Substitutions in a minibinder against a WbqC-like protein

The site on this WbqC-like protein from Rikenellaceae posed a mixed chemical problem. Its loops and helices place aromatic rings and prolines beside charged side chains and exposed backbone, so a binder must cover nonpolar surface while compensating polar groups for the water they lose. All structures and binding changes described here were computational predictions, not experimental observations.

Target sequence: MTLSTAYLPNIQYITKFLGEERPQIEACENFLKQTFRNRCDIMSANGTLSLTVPIQWNHHEKMPIREVRIDNSSPWQRTHRRALTAAYKSSPYFDHFFPQLEPFLLKNYHHLWELNNDLLRVLLRIFKLDDNLIFTSEYSVNVPNDFRNSISPKPRLRGDDPSFIPPRYYQVFADRIPFAQNLSIVDYLFCEGNKLR

Starting binder sequence: MRRRRPLTPEQEARLEELQQFYLRAMKPLKKQLLRLKAELHAELARRGIPRSAEEALEVRNEYHREFAEAIRRLDESYDEQVEEVRR

Backbone model:
């Protein structure tokens, strides 16, 4: 099973760590724009909100995923902390779990790869899952159980995934806004807690 | 490809009514949640337990249990009614 790197990955992504097969994270690809590699979706008072880690884009070159640099001239960490607090401060578990994530939204990161791996490790640890990440050592066009591009913000790119049954849970703003499936795992974590099954 | 056929106008109207009922039923549960959060914070303070401590999670799970059950019952009832309308 092969996954891409992902920023605050969605529930579907995290469920791949529940099974007996350990996922491999693709370390040998180039960055792809408009993907969950540097973006996640959360809830807000106005519906689904995307949080994007800004990157230093070089439109003249392919960027290896491990060499993608974050554009820290933007105050993106403060923006993301404020958005998460505004959305989830009233949720059942925000006060307990956000302090465990917050240091990674304060620490200075130069590369998207390091940010995503640190956040994934702490999220897996919170859910009592194996937090030892496995990475690919070479790029292959064809891999078995390939999820590198099918867990996507673009509806046209989403493949059918019969192994993923989206959970239903209390979601912030449920008294005003219809339930949104498969948001960042932090939506589930802050609203329902650290047990997926 | 699409597993669901287009809904009739009557089915769309019924689903909208179900959604409005769900939102109204959620309002008192939201008030309960806010009260339970205040009570939880007071209890953690009385016990001297930091909000981020492992012990706080167990207390939080206890306070959340009744709320989570109420949500589950509402969601199950709503989902059953939606499926009935879509038949």
């Amino acid at each position: 099973m092969t996954l891409s790197t992902a920023y605050l990955p969605n529930i579907q992504y995290i469920t791949k760590f529940l099974g007996e097969e350990r996922p491999q994270i693709e370390a040998c690809e180039n960055f792809l724009k408009q993907t969950f590699r540097n973006r996640c979706d959360i809830m807000s008072a106005n519906g689904t909100l995307s949080l994007t880690v800004p990157i230093q884009w070089n439109h003249h070159e392919k960027m290896p995923i491990r060499e993608v640099r974050i554009d820290n001239s933007s105050p993106w960490q403060r923006t993301h902390r404020r958005a998460l607090t505004a959305a989830y401060k009233s949720s059942p578990y925000f006060d307990h779990f956000f302090p465990q994530l917050e240091p990674f939204l304060l620490k200075n990161y130069h590369h998207l790869w390091e940010l995503n791996n640190d956040l994934l490790r702490v999220l897996l640890r919170i859910f009592k899952l194996d937090d030892n990440l496995i990475f690919t050592s070479e790029y292959s066009v064809n891999v078995p159980n390939d999820f590198r591009n099918s867990i996507s913000p673009k509806p046209r790119l989403r493949g059918d995934d019969p192994s993923f049954i989206p959970p239903r849970y209390y979601q912030v703003f449920a008294d005003r806004i219809p339930f949104a499936q498969n948001l960042s795992i932090v939506d589930y974590l802050f609203c329902e807690g650290n047990k997926l099954r | 490809m699409r597993r669901r056929r287009p809904l009739t106008p009557e089915q769309e109207a019924r689903l909208e009514e179900l959604q409005q009922f769900y939102l109204r039923a959620m309002k008192p549960l939201k008030k309960q949640l806010l009260r339970l959060k205040a009570e939880l914070h007071a209890e953690l303070a009385r016990r001297g337990i930091p909000r981020s401590a492992e012990e706080a999670l167990e207390v939080r799970n206890e306070y959340h249990r009744e709320f989570a059950e109420a949500i589950r019952r509402l969601d199950e009832s709503y989902d059953e009614q939606v499926e009935e309308v879509r038949r």

The 87-residue binder faced the site with two helices and their connecting loop. Each design was made from, and compared with, the best one so far, termed the reference. The starting sequence was the first reference.

1. With methionine 26 changed to tryptophan and lysine 37 to threonine, both in helix 1, the binder's predicted hold loosened greatly. Trp26 lay against target Tyr170, Ala174 and Asp175, as methionine had. Lys37 had hydrogen-bonded to the backbone of target Lys89 and Ser91, touched Ser90 and formed a salt bridge with Asp95, whereas the shorter threonine made no stable contact. Binder Arg60 gained a bridge to Asp95. Losing the lysine was a plausible cause, although the two substitutions were not separated, and neither was kept.

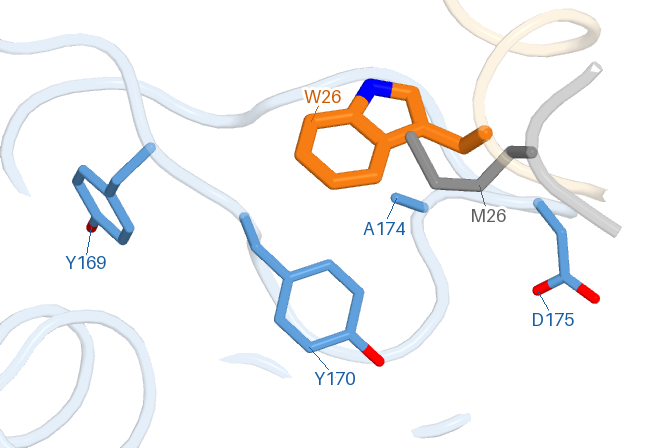
Methionine 26 to tryptophan, with the old side chain gray, the new one orange, and target Tyr169, Tyr170, Ala174 and Asp175 blue. Throughout, dashed lines are the polar contacts of just the one model drawn; the text goes by what most predictions agree on, which may be fewer bonds.

2. Benchmarked against the reference, the design changing leucine 23 to phenylalanine in helix 1 ranked far higher for predicted binding. Leucine had contacted target Asp175 and Arg176; the ring also reached Ala174, Ile177 and Pro178. Its broad, flat face probably covered the nonpolar parts of this loop more fully. Although binder Arg60 lost contact with target His96, this design became the reference.

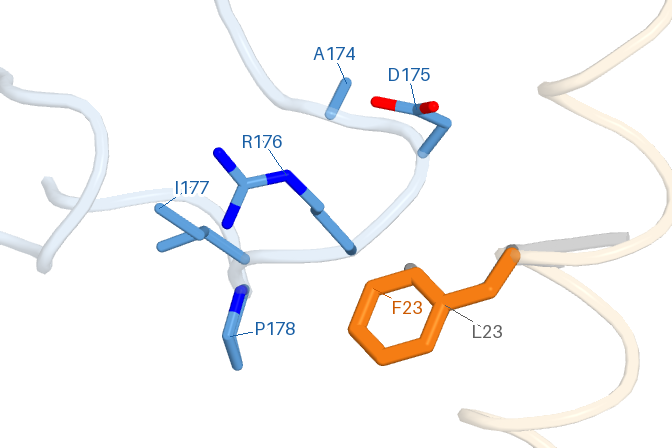
Leucine 23 to phenylalanine, with target Ala174 through Pro178.

3. Changing lysine 37 to alanine in helix 1 was predicted to weaken binding greatly. In the reference, the lysine touched target Ser90, hydrogen-bonded to the Ser91 backbone and paired with Asp95. The alanine design could not be placed reliably on the target and was discarded. Together with design 1, it suggested that this position needed a long, positively charged side chain.

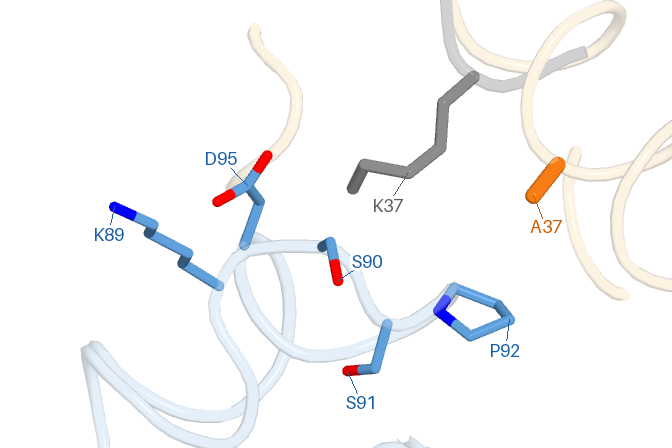
Lysine 37 to alanine, with target Lys89 through Pro92 and Asp95.

4. Serine 52 to histidine in the loop, combined with isoleucine 71 to asparagine in helix 2, was a gain for predicted binding. Serine had only grazed target His96 and Pro99, whereas histidine rested against Pro99. Asn71 retained isoleucine's contact with target Tyr170. Binder Arg60 and His64 gained contacts with target His96 and Tyr93, respectively, while Lys37 lost its contact with target Ser90. Neither substitution could be credited alone, and both were carried forward.

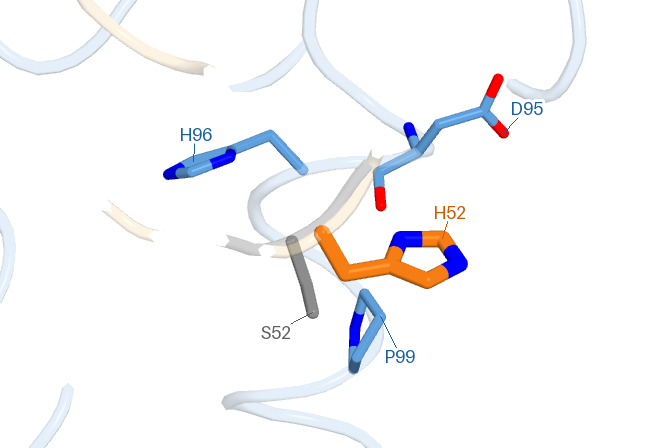
Serine 52 to histidine, with target Asp95, His96 and Pro99.

5. With leucine 34 changed to tyrosine in helix 1, the modelled hold was essentially unchanged. The larger tyrosine settled against target Ser90, which leucine had scarcely reached. Covering a small polar residue apparently offered little, and Leu34 was retained.

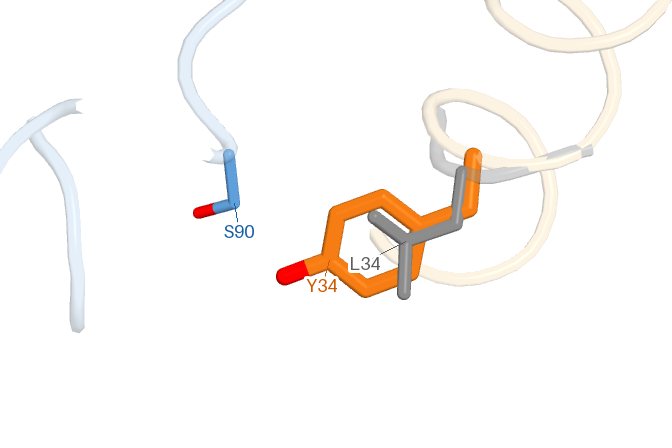
Leucine 34 to tyrosine, with target Ser90.

6. The design changing leucine 57 to serine and histidine 64 to tryptophan, both in helix 2, ranked below the reference for predicted binding. Leucine had nestled against target Tyr93, His96 and Phe97, but serine only brushed His96. Tryptophan kept histidine's contacts with target Pro92 and Tyr93. Uncovering the aromatic cluster was the likelier cause, though it was not isolated. The reference stood.

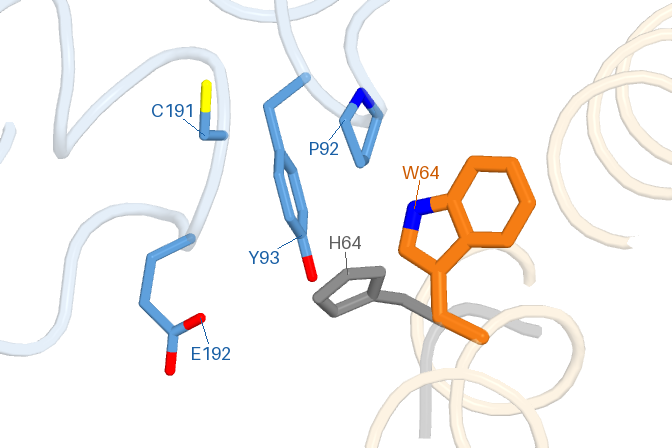
Histidine 64 to tryptophan, with target Pro92, Tyr93, Cys191 and Glu192.

7. Changing asparagine 61 to tyrosine and histidine 64 to tryptophan in helix 2 was expected to leave binding about the same. Tyr61 replaced a hydrogen bond to target Tyr93 with packing against Tyr93 and Lys195 and hydrogen bonds to the Asn194 backbone and side chain. Trp64 added a bond to the target Pro92 backbone, and binder Glu54 paired with target Lys128. The contacts did not explain the lack of benefit, although new hydrogen bonds often only replace those made with water. Neither substitution was kept.

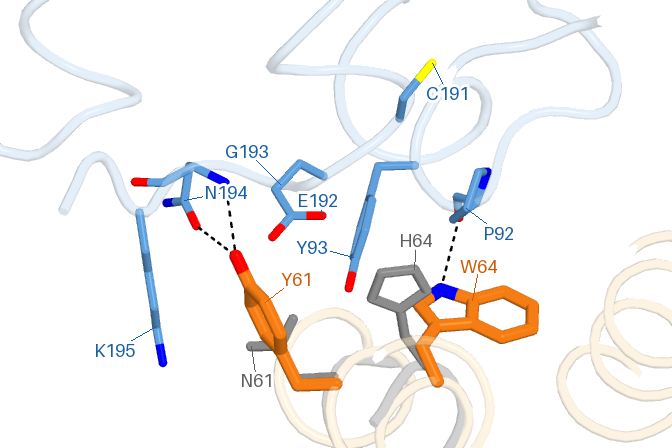
Asparagine 61 to tyrosine and histidine 64 to tryptophan, with target Pro92, Tyr93 and Cys191 through Lys195.

8. Leucine 57 to histidine in helix 2 was a loss for predicted binding. Histidine still met target Tyr93, His96 and Phe97, and added a hydrogen bond to Asn194. Burying a polar ring probably cost more than that bond returned. As with serine in design 6, the result fitted a preference for a nonpolar side chain, and leucine stayed.

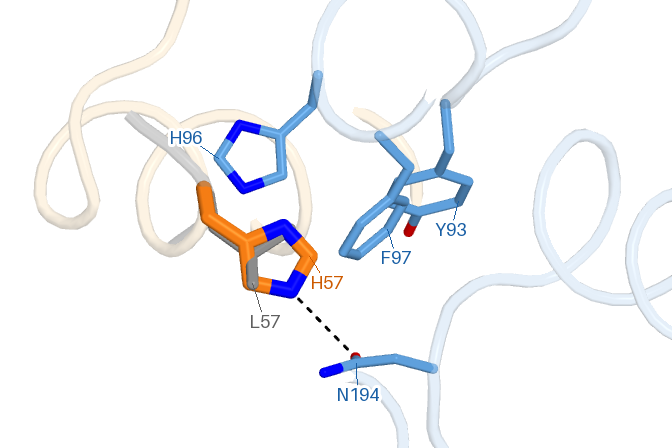
Leucine 57 to histidine, with target Tyr93, His96, Phe97 and Asn194.

9. With arginine 60 changed to tyrosine and histidine 64 to phenylalanine in helix 2, the predicted hold tightened. Tyr60 kept arginine's contacts with target Tyr93 and His96 but lacked its hydrogen bond to the Pro92 backbone. Phe64, like histidine, lay against target Pro92 and Tyr93. Binder Lys37 gained packing against target Ser90 and Ser91 and lost a bond to the Lys89 backbone. Less polar side chains may have suited this ring-rich patch, and the pair entered the reference together.

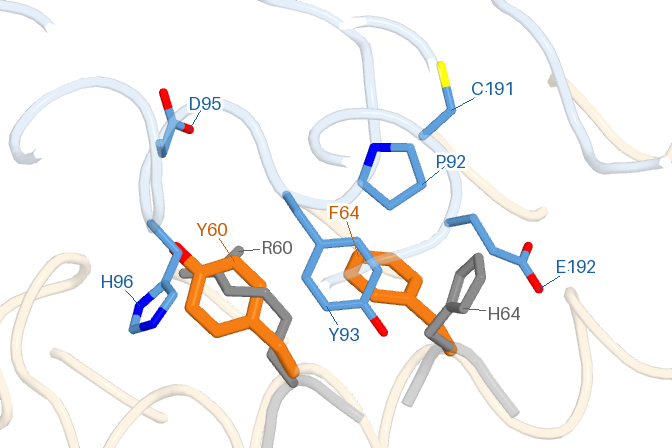
Arginine 60 to tyrosine and histidine 64 to phenylalanine, with target Pro92, Tyr93, Asp95 and His96.

10. The design changing histidine 41 to asparagine in helix 1 and tyrosine 60 to asparagine in helix 2 ranked about level with the reference for computed binding. Asn41 preserved the hydrogen bond to target Asp95. Asn60 still touched target Tyr93, lost His96 and bonded to the Pro92 backbone. Among other shifts, binder Arg51 exchanged its bridge to target Asp95 for packing against His96, and binder Phe64 lost contact with Tyr93. Gains and losses may have balanced, and the reference was retained.

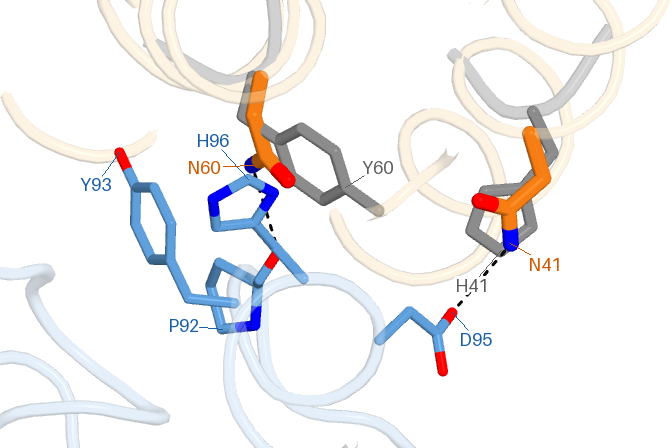
Tyrosine 60 to asparagine and histidine 41 to asparagine, with target Pro92, Tyr93, Asp95 and His96.

11. Changing phenylalanine 67 to tryptophan and aspartate 75 to asparagine in helix 2 was predicted to have little effect on binding. The larger ring kept contact with target Tyr170 and also reached Pro92. Asn75 stayed against target Arg168, with a hydrogen bond replacing the salt bridge. The charge may have been dispensable because binder Asp79 also paired with that arginine. Neither substitution was adopted.

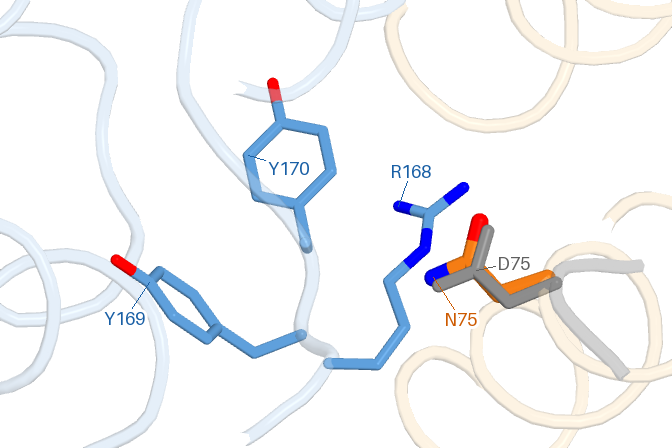
Aspartate 75 to asparagine, with target Arg168, Tyr169 and Tyr170.

12. Leucine 33 to isoleucine in helix 1 was neutral for predicted binding. Both isomers contacted target Pro92 and Tyr170, suggesting that similar nonpolar bulk sufficed despite the different branching. Contacts shifted at binder Tyr22, Lys37 and Arg51 without evident net effect, and leucine was kept.

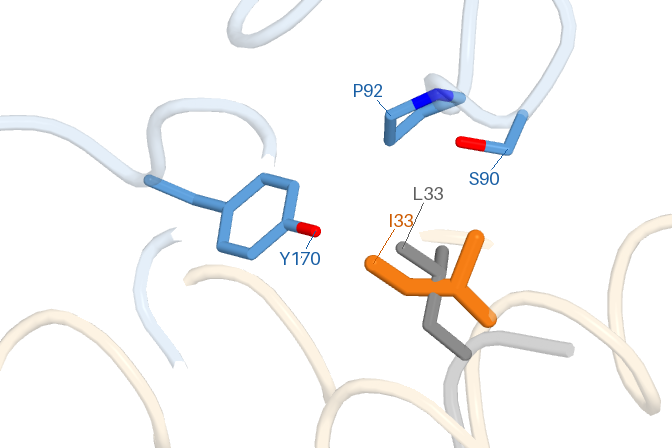
Leucine 33 to isoleucine, with target Ser90, Pro92 and Tyr170.

13. With tyrosine 22 changed to isoleucine in helix 1 and glutamate 54 to tyrosine in helix 2, the modelled hold loosened sharply. In the reference, Tyr22 rested on target Ala174, while Glu54 only skimmed target His96 and Lys128. No dependable bound arrangement emerged for the new design, which was set aside. The modest original contacts did not explain so large a loss or show which substitution caused it.

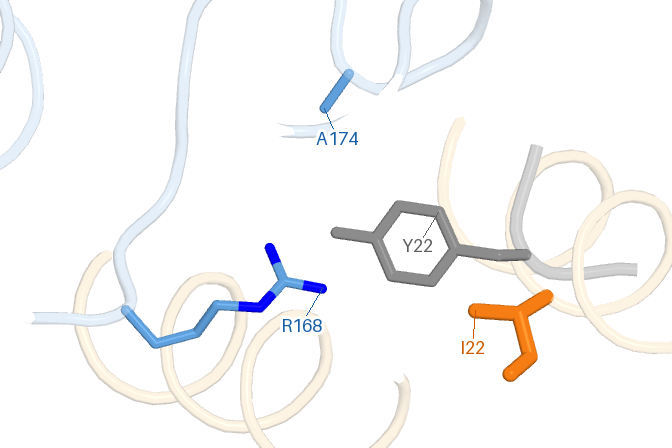
Tyrosine 22 to isoleucine, overlaid on the reference's bound position, with target Arg168 and Ala174.

14. Compared with the reference, the design changing histidine 52 to aspartate in the loop ranked about equally for predicted binding. Both side chains lay against target Pro99, so this contact apparently needed no ring and tolerated a negative charge. His52 remained.

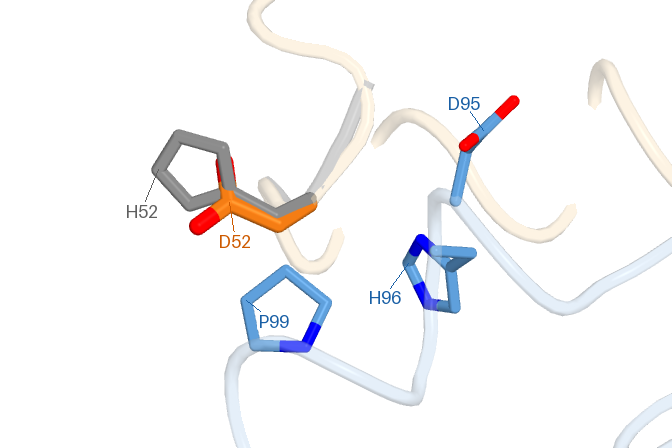
Histidine 52 to aspartate, with target Asp95, His96 and Pro99.

15. Changing histidine 52 to serine in the loop and aspartate 75 to asparagine in helix 2 was expected to leave binding largely unaltered. Serine maintained contact with target Pro99, and Asn75 again replaced the bridge to target Arg168 with a hydrogen bond. Binder Asn71 gained a bond to the target Tyr170 backbone. Both substituted positions again appeared tolerant, and the reference was unchanged.

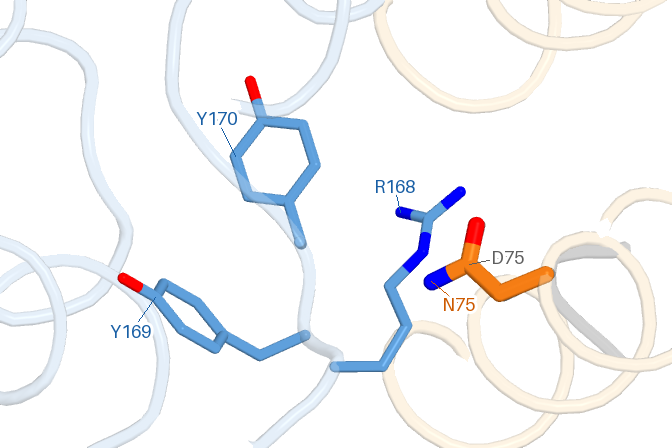
Aspartate 75 to asparagine, beside target Arg168, Tyr169 and Tyr170.

Design 9 was the best overall, with a confidently modelled interface and predicted binding far above that of the start. It carried leucine 23 to phenylalanine, serine 52 to histidine, arginine 60 to tyrosine, histidine 64 to phenylalanine and isoleucine 71 to asparagine.

Final binder sequence: MRRRRPLTPEQEARLEELQQFYFRAMKPLKKQLLRLKAELHAELARRGIPRHAEEALEVYNEYFREFAEANRRLDESYDEQVEEVRR

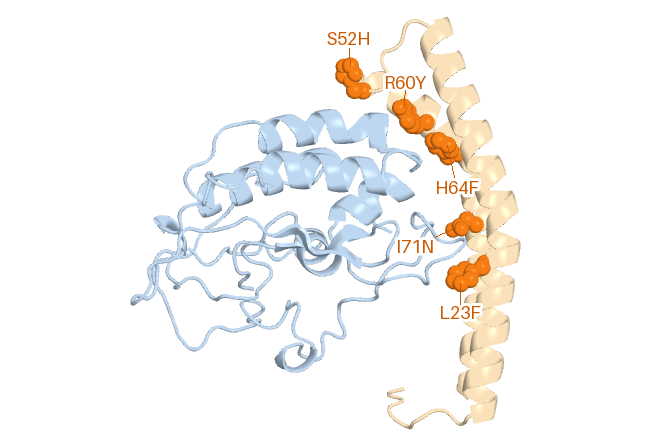
The final complex, with the target pale blue, the binder pale orange and side chains that differ from the start as orange spheres.

The predictions most clearly favored three binder features: phenylalanine at 23 across the target's Ala174 to Pro178 loop, lysine at 37 reaching target Asp95 and the nearby backbone, and nonpolar leucine at 57 against target Tyr93, His96 and Phe97. Binder Tyr60 with Phe64, and His52 with Asn71, were favored as pairs. Around them, binder Met26, Leu33 and Phe67 covered target Tyr170, while binder lysines met target Asp175 and binder aspartates met target Arg168.

Binder positions 33, 34, 41, 52, 61, 67 and 75 tolerated the alternatives tried, some only tested in pairs, and extra hydrogen bonds did not reliably help. The predictions argued against shortening Lys37, placing a polar residue at 57, or introducing Ile22 and Tyr54 together.